# A nanobody against a DUF6388 family protein

The target is a DUF6388 family protein from Robbsia, possibly one domain of it. The binder is a nanobody. Each chain is numbered sequentially from its first residue.

Target sequence: MSPEQLAEATRRFLEKNPKIANRIDMAAISDARQHDVSEDETRRFHIERAIGQQARMFNLDPYRYLLRLGVDDPAERERLSDAYDREAAQELGMTLEEYRKPTAAH

Starting binder sequence, the first baseline: QVQLQESGGGLVQAGGSLRLSCAASEHTYGLIVVGWFRQAPGKEREFVAAIHWVDGSTYYADSVKGRFTISRDNAKRTQYLQMSSLKPEDTAVYYCAALFLDLSSGTLRLALYWGQGTQVTVSS

Structure prediction before any mutation:
């Protein structure tokens, strides 16, 4: 996912969730004042937390949720989803086939 | 920083059972896959079992299929490995592992985090 795609996904998330966006803004102001840090830095933290919470409500991992928000082209979404699965499989020491075919307990 | 805490290891007789637990720190919204690896003395660390945090899909190494069951409790941010019909060959240090999507970096990185390990010893 490119930085431009992530920025667009984030923008669309906030646009579609105005009550959440308002809570993020209020929390960012409060945290910046309390901890003497920039509002932008604390806003980023709250946005990312909110995205993760919403992804879970839709039963999606946060990367796939962000793809749905920020990537309109279905072919590009599939390409990025495939690359994500390959990276996840590699980190776990699995083949991509193993990662995509969960096993039932025998 | 993701922190993982294992518990439930110990000494058990062959044919016995143990339940391992692994609790994750507060930032569970980036958890993608959680699971267990093990390492016996003089051997490479090997995959045991995993569960996809969001959809609950499970994965098992052939050597543990039918004997071990992985599960999760989202409310407690905890995963469990129920080990049954234990054999001396299952003797190893068991490591909790979590594949985590780091949302805070602005670049969306996947990283694998490890617990300290818990010893399981199966005697005949």
């Amino acid at each position: 996912m490119s930085p431009e795609q992530l920025a667009e996904a984030t923008r669309r998330f906030l646009e579609k969730n105005p009550k959440i966006a308002n809570r993020i803004d209020m929390a960012a102001i409060s945290d910046a004042r309390q901890h003497d840090v920039s509002e932008d830095e604390t806003r980023r933290f709250h946005i990312e937390r909110a995205i993760g919470q919403q992804a879970r409500m839709f039963n999606l991992d946060p990367y796939r949720y962000l793809l749905r928000l920020g990537v309109d082209d279905p072919a590009e979404r599939e390409r990025l989803s495939d690359a994500y699965d390959r990276e996840a499989a590699q980190e776990l020491g699995m083949t991509l086939e193993e990662y995509r075919k969960p096993t039932a307990a025998h | 920083q993701v922190q993982l805490q294992e518990s439930g290891g110990g000494l058990v007789q062959a044919g016995g059972s143990l339940r391992l637990s692994c609790a994750a720190s507060e930032h569970t919204y980036g958890l993608i896959v959680v699971g267990w690896f093990r390492q016996a003395p003089g051997k490479e660390r090997e995959f045991v079992a995993a569960i996809h945090w969001v959809d609950g899909s499970t994965y098992y190494a052939d050597s543990v299929k039918g004997r071990f069951t992985i599960s999760r409790d989202n409310a407690k941010r905890t995963q469990y490995l129920q080990m049954s019909s234990l054999k001396p060959e299952d003797t190893a240090v068991y490591y909790c592992a979590a594949l985590f999507l780091d949302l805070s970096s602005g670049t969306l990185r996947l990283a694998l985090y490890w617990g300290q390990g818990t010893q399981v010893t199966v005697s005949s």

Nothing here has been tested at the bench: the structures, and the effects on binding read from them, are all computed.

## 1. Gly30→Trp

Position 30 sits in the binder's first binding loop, CDR1. In the starting binder, Gly30 makes no steady contact with the target. The substitution puts the largest natural side chain where there is almost none. Suppose we are deciding whether to order this design: does it bind the target better or worse than the baseline?

Result: Better; binding is predicted to improve, and Trp30 is carried forward into the new baseline.

Trp30 now lies against the target's Glu48, Ile51, Gly52, Pro62 and Leu66, and its side chain hydrogen-bonds to the backbone of Glu48. Elsewhere, the binder's Val54 loses Asp61 and Ser104 loses a backbone hydrogen bond to Glu48. The likely reason for the gain is that a broad aromatic side chain covers apolar target surface that glycine leaves bare.

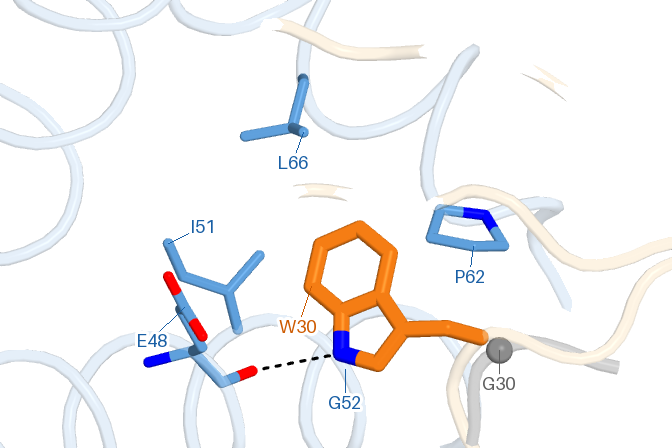
Close-up of Gly30→Trp, with the old side chain in gray, the new one in orange and target residues Glu48, Ile51, Gly52, Pro62 and Leu66 in blue. In every panel, a dashed line is a polar contact in that particular model; some don't hold up in repeat predictions, and the text doesn't count them.

## 2. Thr107→Glu, Leu108→Met and Leu110→Lys

All three positions lie in CDR3, the binder's third loop. In the baseline, Thr107 only grazes the target's Pro3 and Leu6. Leu108 sits among Met1, Leu6, Tyr63 and Leu66, while Leu110 rests against Tyr84, Glu87 and Ala88. What is the effect of the three substitutions on binding?

Result: Negative, and by a large margin, in the prediction. The baseline stays as it was.

Met108 keeps all of leucine's neighbors. Lys110 forms a salt bridge with the target's Glu87 but loses Ala88, and Glu107 has only a slight brush with Leu6. Away from these positions, the binder's Ile32 trades Pro62 for Tyr84. One plausible reason is that a charged lysine suits the apolar part of Leu110's site poorly, even with an acidic partner nearby. The three changes arrive together, so none can be blamed alone.

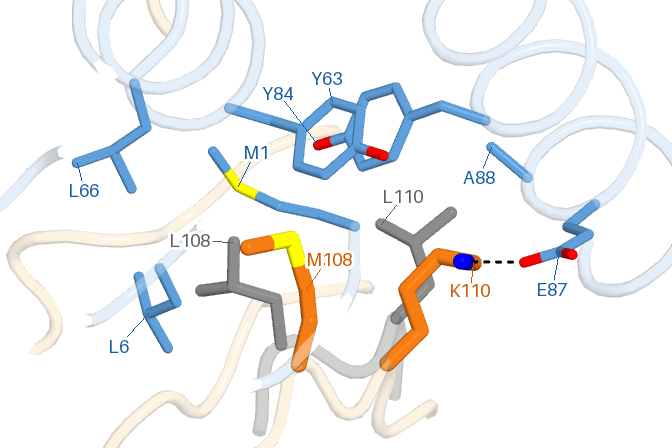
Close-up of Leu108→Met and Leu110→Lys, with target residues Met1, Leu6, Tyr63, Leu66, Tyr84, Glu87 and Ala88.

## 3. Tyr29→Asp

Tyr29 is in CDR1, next to the new tryptophan. In the baseline it touches the target's Gly52, Gln53 and Arg56, and hydrogen-bonds to Gln53. The substitution replaces an aromatic ring with a short, negatively charged side chain. What does it do to the interaction with the target?

Result: Nothing notable; the interaction is predicted to hold. The baseline does not change.

Asp29 still touches Gly52 and Gln53, but the contact with Arg56 and the hydrogen bond to Gln53 are gone. The inference is that the tyrosine ring adds little here, since much of it can be removed without a clear predicted cost.

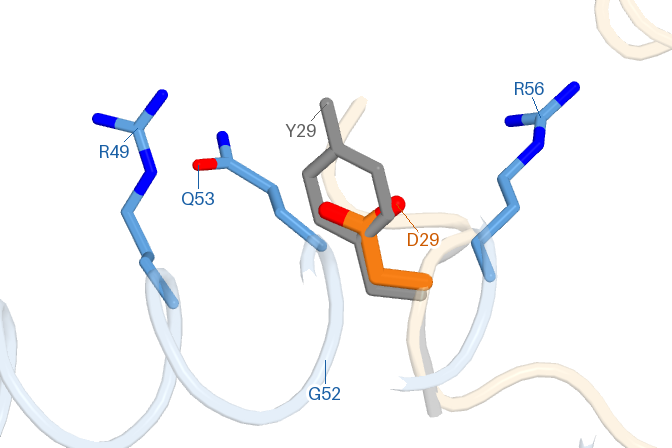
Close-up of Tyr29→Asp, with target residues Arg49, Gly52, Gln53 and Arg56.

## 4. Thr28→Tyr

One position earlier in CDR1, Thr28 uses its backbone to hydrogen-bond with the target's Arg56. The substitution brings in a much larger, aromatic side chain. Would the binder bind better or worse after it?

Result: Neither; binding should be similar, according to the prediction. The baseline is kept.

Tyr28 makes no steady contact with the target, and the hydrogen bond to Arg56 disappears. That bond probably contributes little. The design also shows that a big side chain helps only if it finds something to touch.

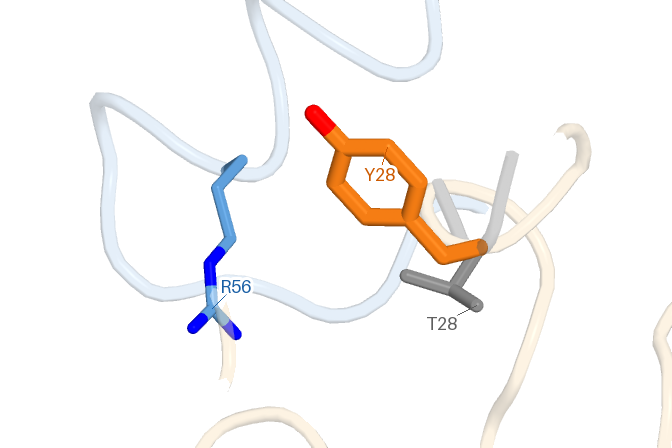
Close-up of Thr28→Tyr, with target residue Arg56.

## 5. Gly106→Asn, Leu108→Pro and Leu112→Phe

Back in CDR3, Gly106 lightly meets the target's Leu6, and Leu112 has similarly faint contact with Glu91 and Leu92. Leu108 is the well-buried one, held by Met1, Leu6, Tyr63 and Leu66. A colleague thinks this triple design binds the target more poorly than the baseline. Is that true?

Result: No, binding is predicted to be comparable. The baseline stays in place.

Pro108 keeps Met1, Leu6 and Tyr63 but gives up Leu66. Asn106 hydrogen-bonds to the target's Arg44, Phe112 rests on Glu91, and the binder's Thr107 gains Pro3. Against that, Leu99 loses Leu92 and Leu101 loses Pro62. Gains and losses may simply offset each other; the design cannot say what each substitution does by itself.

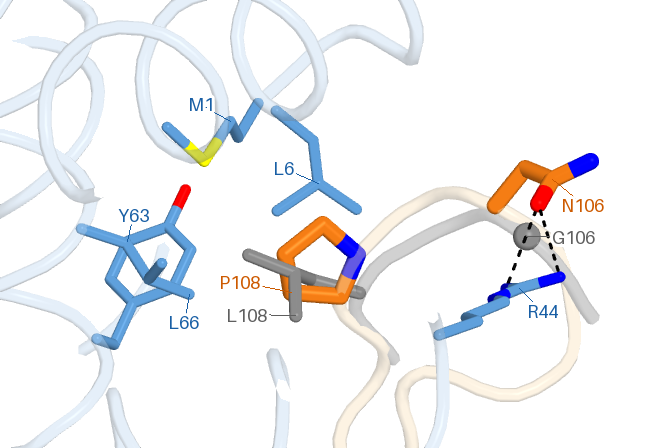
Close-up of Leu108→Pro and Gly106→Asn, with target residues Met1, Leu6, Arg44, Tyr63 and Leu66.

## 6. Leu101→Tyr

Leu101, also in CDR3, nestles against the target's Pro62 and Tyr63. Tyrosine is larger and carries a polar hydroxyl group. What impact does this single substitution have on binding strength?

Result: Binding strength is predicted to decrease greatly. The baseline remains.

Tyr101 keeps Tyr63 and reaches Tyr84, but loses Pro62. The disturbance spreads: the binder's Ile32 also loses Pro62, and Leu108 loses both Met1 and Leu66. The likely reason is size, with the bulkier side chain displacing neighbors that leucine leaves in place. Because only one residue changes, the predicted loss can be traced to it.

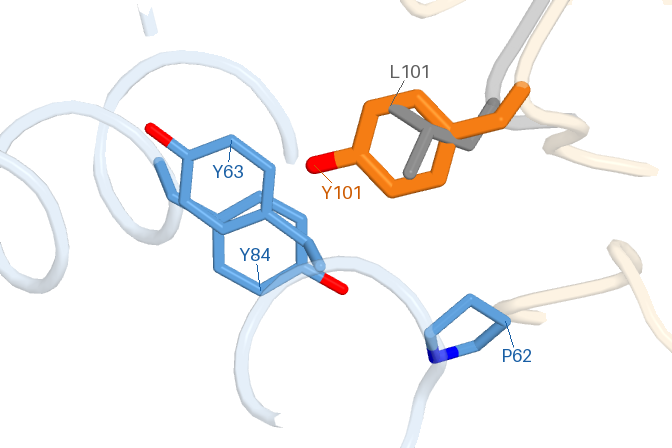
Close-up of Leu101→Tyr, with target residues Pro62, Tyr63 and Tyr84.

## 7. Tyr59→Trp

Tyr59 is in CDR2, the second loop. It lies against the target's Met94, Tyr99 and Pro102, and its side chain hydrogen-bonds to the backbone of Tyr99. The substitution exchanges one aromatic residue for a larger one. Does this design bind better or worse than the baseline?

Result: Neither; the prediction puts it at about the same. The baseline is unchanged.

Trp59 keeps every one of those contacts and adds a side-chain hydrogen bond to the backbone of Glu98. Elsewhere, the binder's Asn74 reaches Arg56 and Leu103 reaches Leu6. The probable reason for the even result is that both side chains are aromatic and can do much the same job.

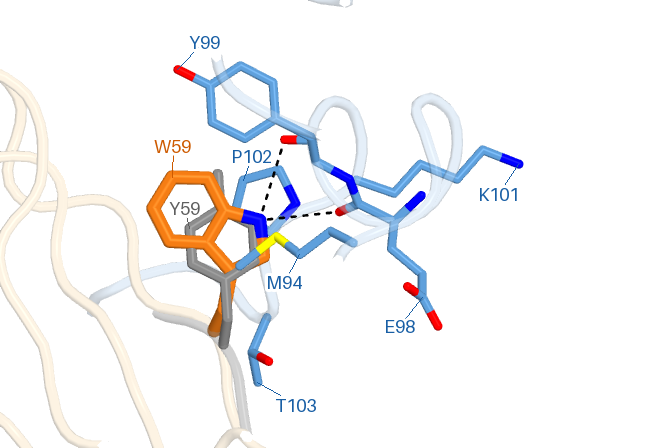
Close-up of Tyr59→Trp, with target residues Met94, Glu98, Tyr99, Lys101, Pro102 and Thr103.

## 8. Thr58→Lys

Next door in CDR2, Thr58 pairs with the target's Thr103 through a hydrogen bond between the two backbones. Lysine brings a long, positively charged side chain. What is the effect on binding?

Result: Neutral, as predicted. The baseline carries on.

The hydrogen bond to Thr103 is still there, and the lysine side chain adds no steady contact of its own. This makes sense if the backbone does the work at position 58, because the substitution leaves that link intact.

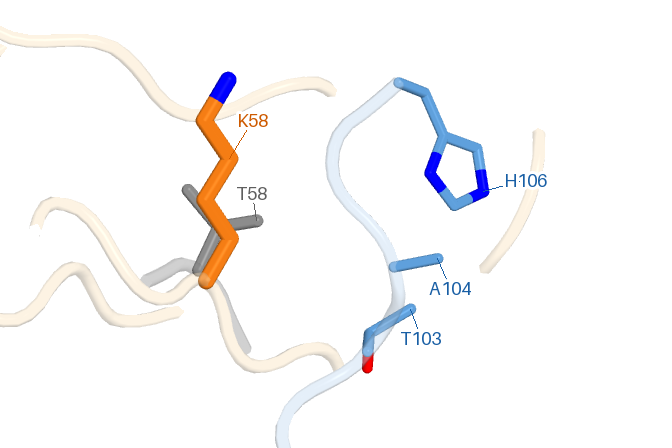
Close-up of Thr58→Lys, with target residues Thr103, Ala104 and His106.

## 9. Leu103→Ala

In CDR3, the baseline's Leu103 sits against the target's Glu48. The substitution trims it to a single methyl group. What does that do to the interaction with the target?

Result: Nothing notable; the interaction is predicted to hold. The baseline stands.

Ala103 has only marginal contact with Glu48. Around it, the binder's Thr28 gains Phe45, while Tyr29 loses Gly52 and Gln53 and Phe37 loses Leu92. A reasonable inference is that an apolar leucine beside a charged glutamate is a weak match, so little is lost when it shrinks.

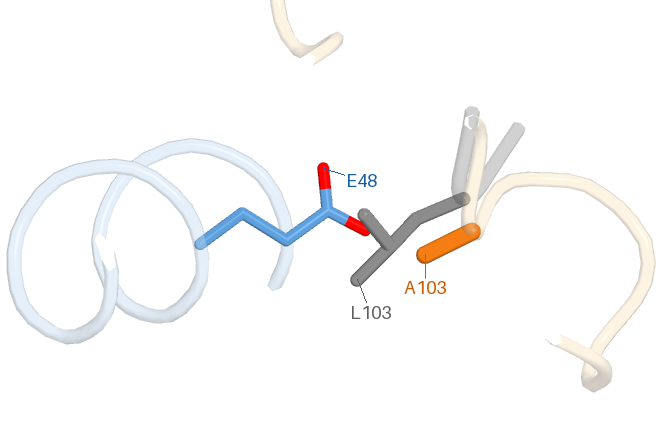
Close-up of Leu103→Ala, with target residue Glu48.

## 10. Ser57→Thr, Thr58→Asp and Tyr59→Asp

Three neighbors in CDR2 change at once. Ser57 touches the target's Pro102, Thr58 holds its backbone link to Thr103, and Tyr59 covers Met94, Tyr99 and Pro102 while hydrogen-bonding to the backbone of Tyr99. Would the binder bind better or worse after these substitutions?

Result: Worse, apparently, and the predicted drop is large. The baseline is retained.

Thr57 still meets Pro102. Asp58 loses the link to Thr103, and Asp59 now sits against Glu98, Lys101 and Pro102, without Met94 or Tyr99. The binder's His52, Trp53 and Val54 pick up contacts, but these do not rescue the prediction. A likely contributor is the loss of an aromatic side chain in favor of a negative charge beside Glu98, though the design does not separate the three changes.

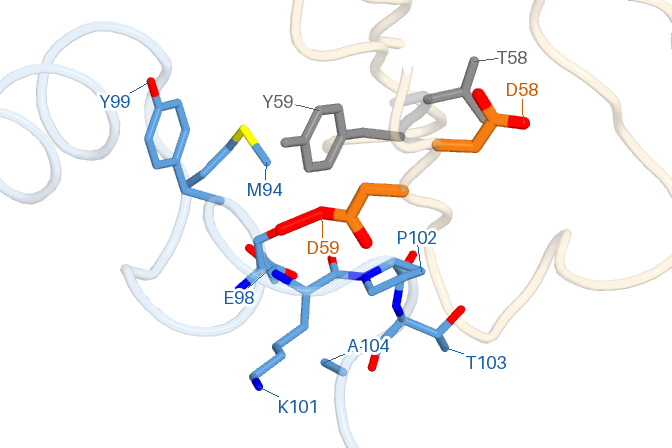
Close-up of Tyr59→Asp and Thr58→Asp, with target residues Met94, Glu98, Tyr99, Lys101, Pro102, Thr103 and Ala104.

## 11. Gly106→Phe

Gly106 returns, this time alone. In the baseline, this CDR3 residue makes only faint contact with the target's Leu6. Phenylalanine offers a large aromatic ring. A colleague expects the design to bind more poorly than the baseline. Is the colleague right?

Result: No, binding is predicted to be comparable. The baseline holds its place.

Phe106 settles against the target's Arg44. The new contact brings no clear predicted gain, perhaps because an apolar ring gets little from a charged arginine here.

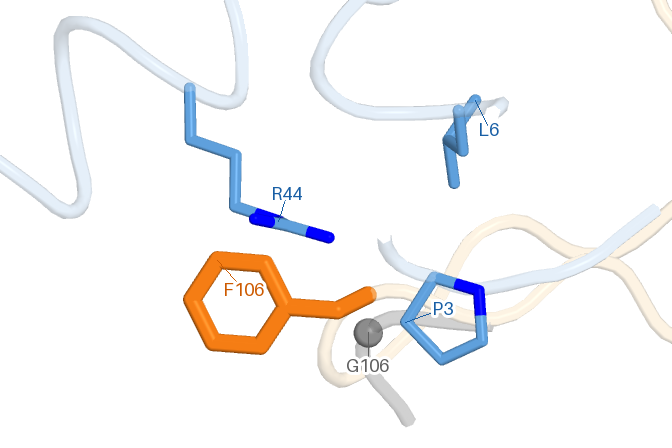
Close-up of Gly106→Phe, with target residues Pro3, Leu6 and Arg44.

## 12. Ile32→Phe, Val33→Leu and Leu108→Ile

Two substitutions fall in CDR1 and one in CDR3, and all keep the side chains apolar. In the baseline, Ile32 touches the target's Pro62, Val33 touches Leu92 and Tyr99, and Leu108 sits among Met1, Leu6, Tyr63 and Leu66. What impact do they have on binding strength?

Result: Binding strength is predicted to decrease greatly. The baseline is not replaced.

Phe32 moves off Pro62 and onto Asp61 and Tyr84. Leu33 keeps its two contacts, and Ile108 loses Leu66. The inference is that shape matters as well as polarity: an apolar residue of a different size or branching need not fit the same space. Which of the three matters most remains open.

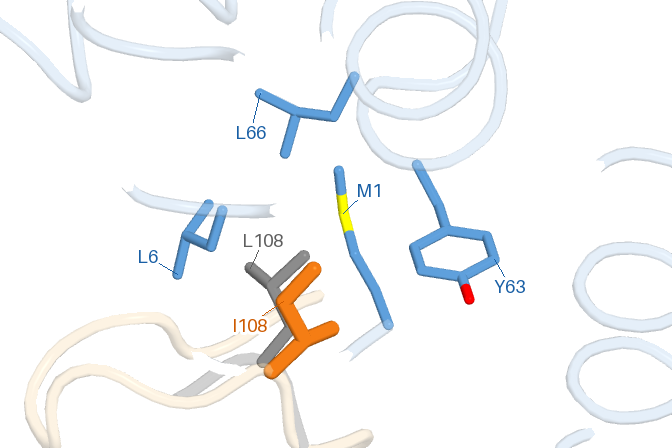
Close-up of Leu108→Ile, with target residues Met1, Leu6, Tyr63 and Leu66.

## 13. Tyr29→Gly and Leu103→Thr

Both positions are familiar. Tyr29 in CDR1 touches the target's Gly52, Gln53 and Arg56 and hydrogen-bonds to Gln53; Leu103 in CDR3 rests on Glu48. Does the design with both substitutions bind better or worse than the baseline?

Result: Better; binding is predicted to improve. Gly29 and Thr103 join Trp30 in the new baseline.

Gly29 makes a backbone hydrogen bond to Glu48, and Thr103 both touches Glu48 and hydrogen-bonds to it. Some contacts are lost: Phe37 with Leu92, Leu101 with Pro62, and Leu108 with Leu66. The likely reason for the gain is that polar partners suit a charged glutamate better than leucine does. How the credit divides between the two is unknown.

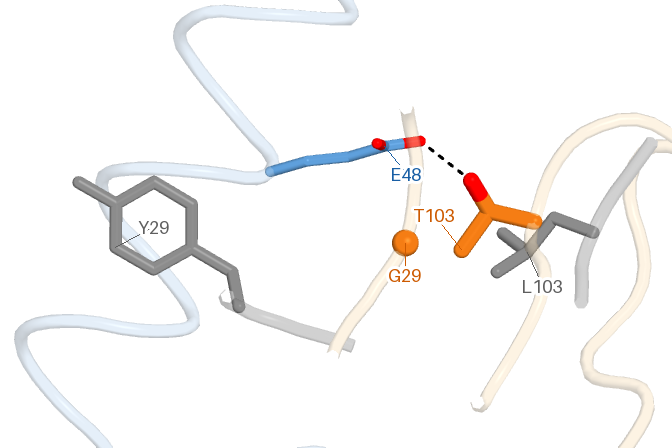
Close-up of Tyr29→Gly and Leu103→Thr, with the old binder laid onto the new pose and target residue Glu48.

## 14. Glu26→Tyr, Ile32→Trp and Thr103→Lys

In the new baseline, Glu26 in CDR1 has a faint contact with the target's Phe45, Ile32 touches Asp61 and Pro62, and Thr103 hydrogen-bonds to Glu48. The substitutions bring two large aromatics and a positive charge. What is their effect on binding?

Result: Negative, with a large predicted loss. The baseline keeps Glu26, Ile32 and Thr103.

Lys103 forms a salt bridge with Glu48, yet this does not save the design. Tyr26 finds no steady contact. Trp32 keeps Asp61 but swaps Pro62 for Tyr84, while Val33 loses Tyr99 and Leu108 loses Met1. Bulk at position 32 is a plausible culprit, but the combination leaves that unproven.

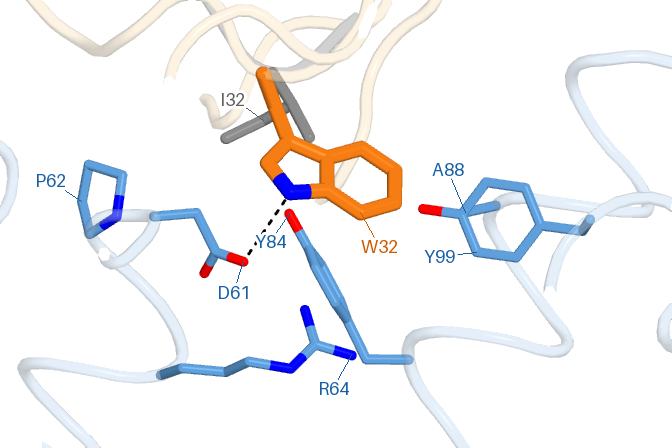
Close-up of Ile32→Trp, with target residues Asp61, Pro62, Arg64, Tyr84, Ala88 and Tyr99.

## 15. His52→Arg, Ser57→Gly and Thr107→Gly

His52 in CDR2 hydrogen-bonds to the target's Asp61. Ser57, in the same loop, touches Pro102, and Thr107 in CDR3 touches Pro3. What do these substitutions do to the interaction with the target?

Result: Nothing notable; the interaction is predicted to hold. The baseline stays the same.

Arg52 leaves Asp61, hydrogen-bonds through its side chain to the backbone of Tyr99, and touches Pro102. The two glycines keep only slight contacts. The binder's Leu108 gains a backbone link to Met1, while Tyr60 loses its contacts with Thr103. The even outcome may reflect a balance of gains and losses.

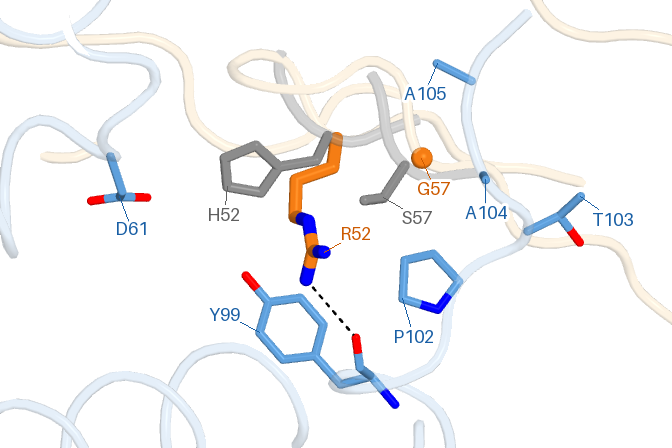
Close-up of His52→Arg and Ser57→Gly, with target residues Asp61, Tyr99, Pro102, Thr103, Ala104 and Ala105.

## 16. Val34→Ala, His52→Arg and Asp102→Lys

Arginine at position 52 is tried again with different companions. His52 hydrogen-bonds to the target's Asp61, whereas Val34 in CDR1 and Asp102 in CDR3 make no steady contact. Would the binder bind better or worse after these substitutions?

Result: Better, by the prediction. All three are carried forward into the new baseline.

Arg52 touches Tyr99 and hydrogen-bonds to its backbone. Ala34 and Lys102 still make no steady contact, and a few contacts disappear elsewhere, including Val33 with Tyr99 and Leu108 with Met1. The contacts do not explain the improvement, and no single substitution can claim it.

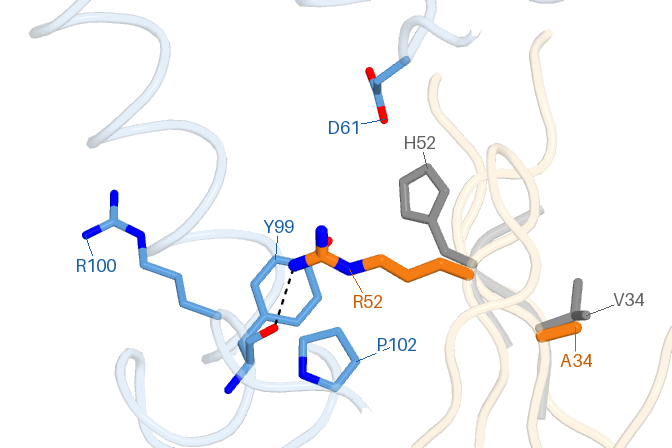
Close-up of His52→Arg and Val34→Ala, with target residues Asp61, Tyr99, Arg100 and Pro102.

## 17. Arg52→Asn and Leu101→Gly

Arg52 now holds Tyr99 as just described, and Leu101 in CDR3 rests against the target's Tyr63. Both side chains are cut back. A colleague thinks this design binds more poorly than the baseline. Is that so?

Result: Yes, the colleague is right, as far as the prediction goes: binding is worse. The baseline keeps both residues.

Asn52 hardly meets Tyr99, and Gly101 touches nothing steadily. The binder's Ile32 also loses Pro62, and Leu108 loses Leu6. A likely factor is that glycine has no side chain to fill leucine's apolar place, but this pair alone cannot settle it.

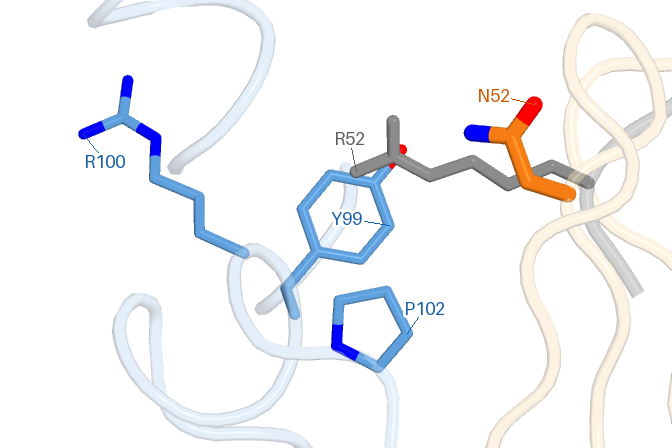
Close-up of Arg52→Asn, with target residues Tyr99, Arg100 and Pro102.

## 18. Arg52→Val

Here Arg52 changes alone, losing its charge and its means of hydrogen-bonding to the backbone of the target's Tyr99. What impact does this have on binding strength?

Result: Binding strength is predicted to be essentially unaffected. The baseline keeps Arg52.

Val52 has no steady contact with the target, though the binder's Thr58 gains a backbone link to Ala104. Arginine's contacts are therefore probably worth little. That shifts some suspicion for the previous design toward Gly101, with the caution that asparagine is not valine.

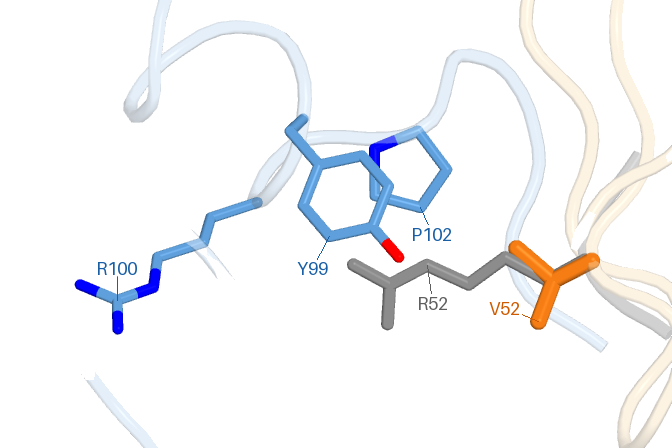
Close-up of Arg52→Val, with target residues Tyr99, Arg100 and Pro102.

## The final binder

The best design overall is the one from trial 16. It differs from the starting binder by Tyr29→Gly, Gly30→Trp, Val34→Ala, His52→Arg, Asp102→Lys and Leu103→Thr, and is predicted to bind far better.

Final binder sequence: QVQLQESGGGLVQAGGSLRLSCAASEHTGWLIVAGWFRQAPGKEREFVAAIRWVDGSTYYADSVKGRFTISRDNAKRTQYLQMSSLKPEDTAVYYCAALFLKTSSGTLRLALYWGQGTQVTVSS

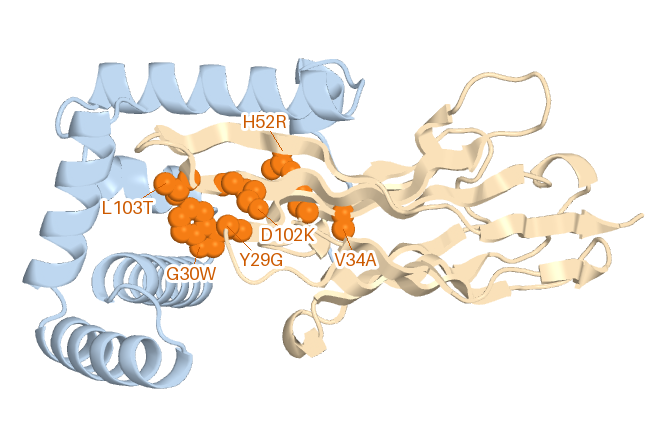
The whole final complex, with the target in pale blue, the binder in pale orange and the side chains that differ from the start as orange spheres.

## What this target wants from a binder

The predictions favor a large aromatic at position 30, where tryptophan covers the target's Ile51, Pro62 and Leu66. This is the clearest gain, because the substitution is made alone.

They favor leucine at position 101, against Tyr63. Tyrosine there is predicted to be much worse by itself, and glycine appears in a design that also loses ground. Keep Ile32 near Pro62 too: both larger aromatics tried there come in designs with large predicted losses, though always with other changes.

Position 59 favors an aromatic facing Met94, Tyr99 and Pro102. Tyrosine and tryptophan look equivalent, while aspartate appears only in a poor combination. At position 58, preserve the backbone link to Thr103; lysine does so without harm.

Near Glu48, small polar or backbone partners look promising, as with Thr103 and Gly29, but their benefit is shown only jointly. A salt bridge there, or one to Glu87 from position 110, does not rescue the designs that contain it.

Leu108 and Leu110 face largely apolar surroundings, so apolar side chains are the cautious choice. Proline at 108 is tolerated in one combination, so leucine is not proven essential. Positions 28, 52 and 106 appear forgiving: new bulk at 28 or 106, or the loss of arginine's contacts at 52, changes little.

Above all, avoid counting contacts as if each were worth the same. The predictions favor side chains that fit their surroundings over those that merely reach something new.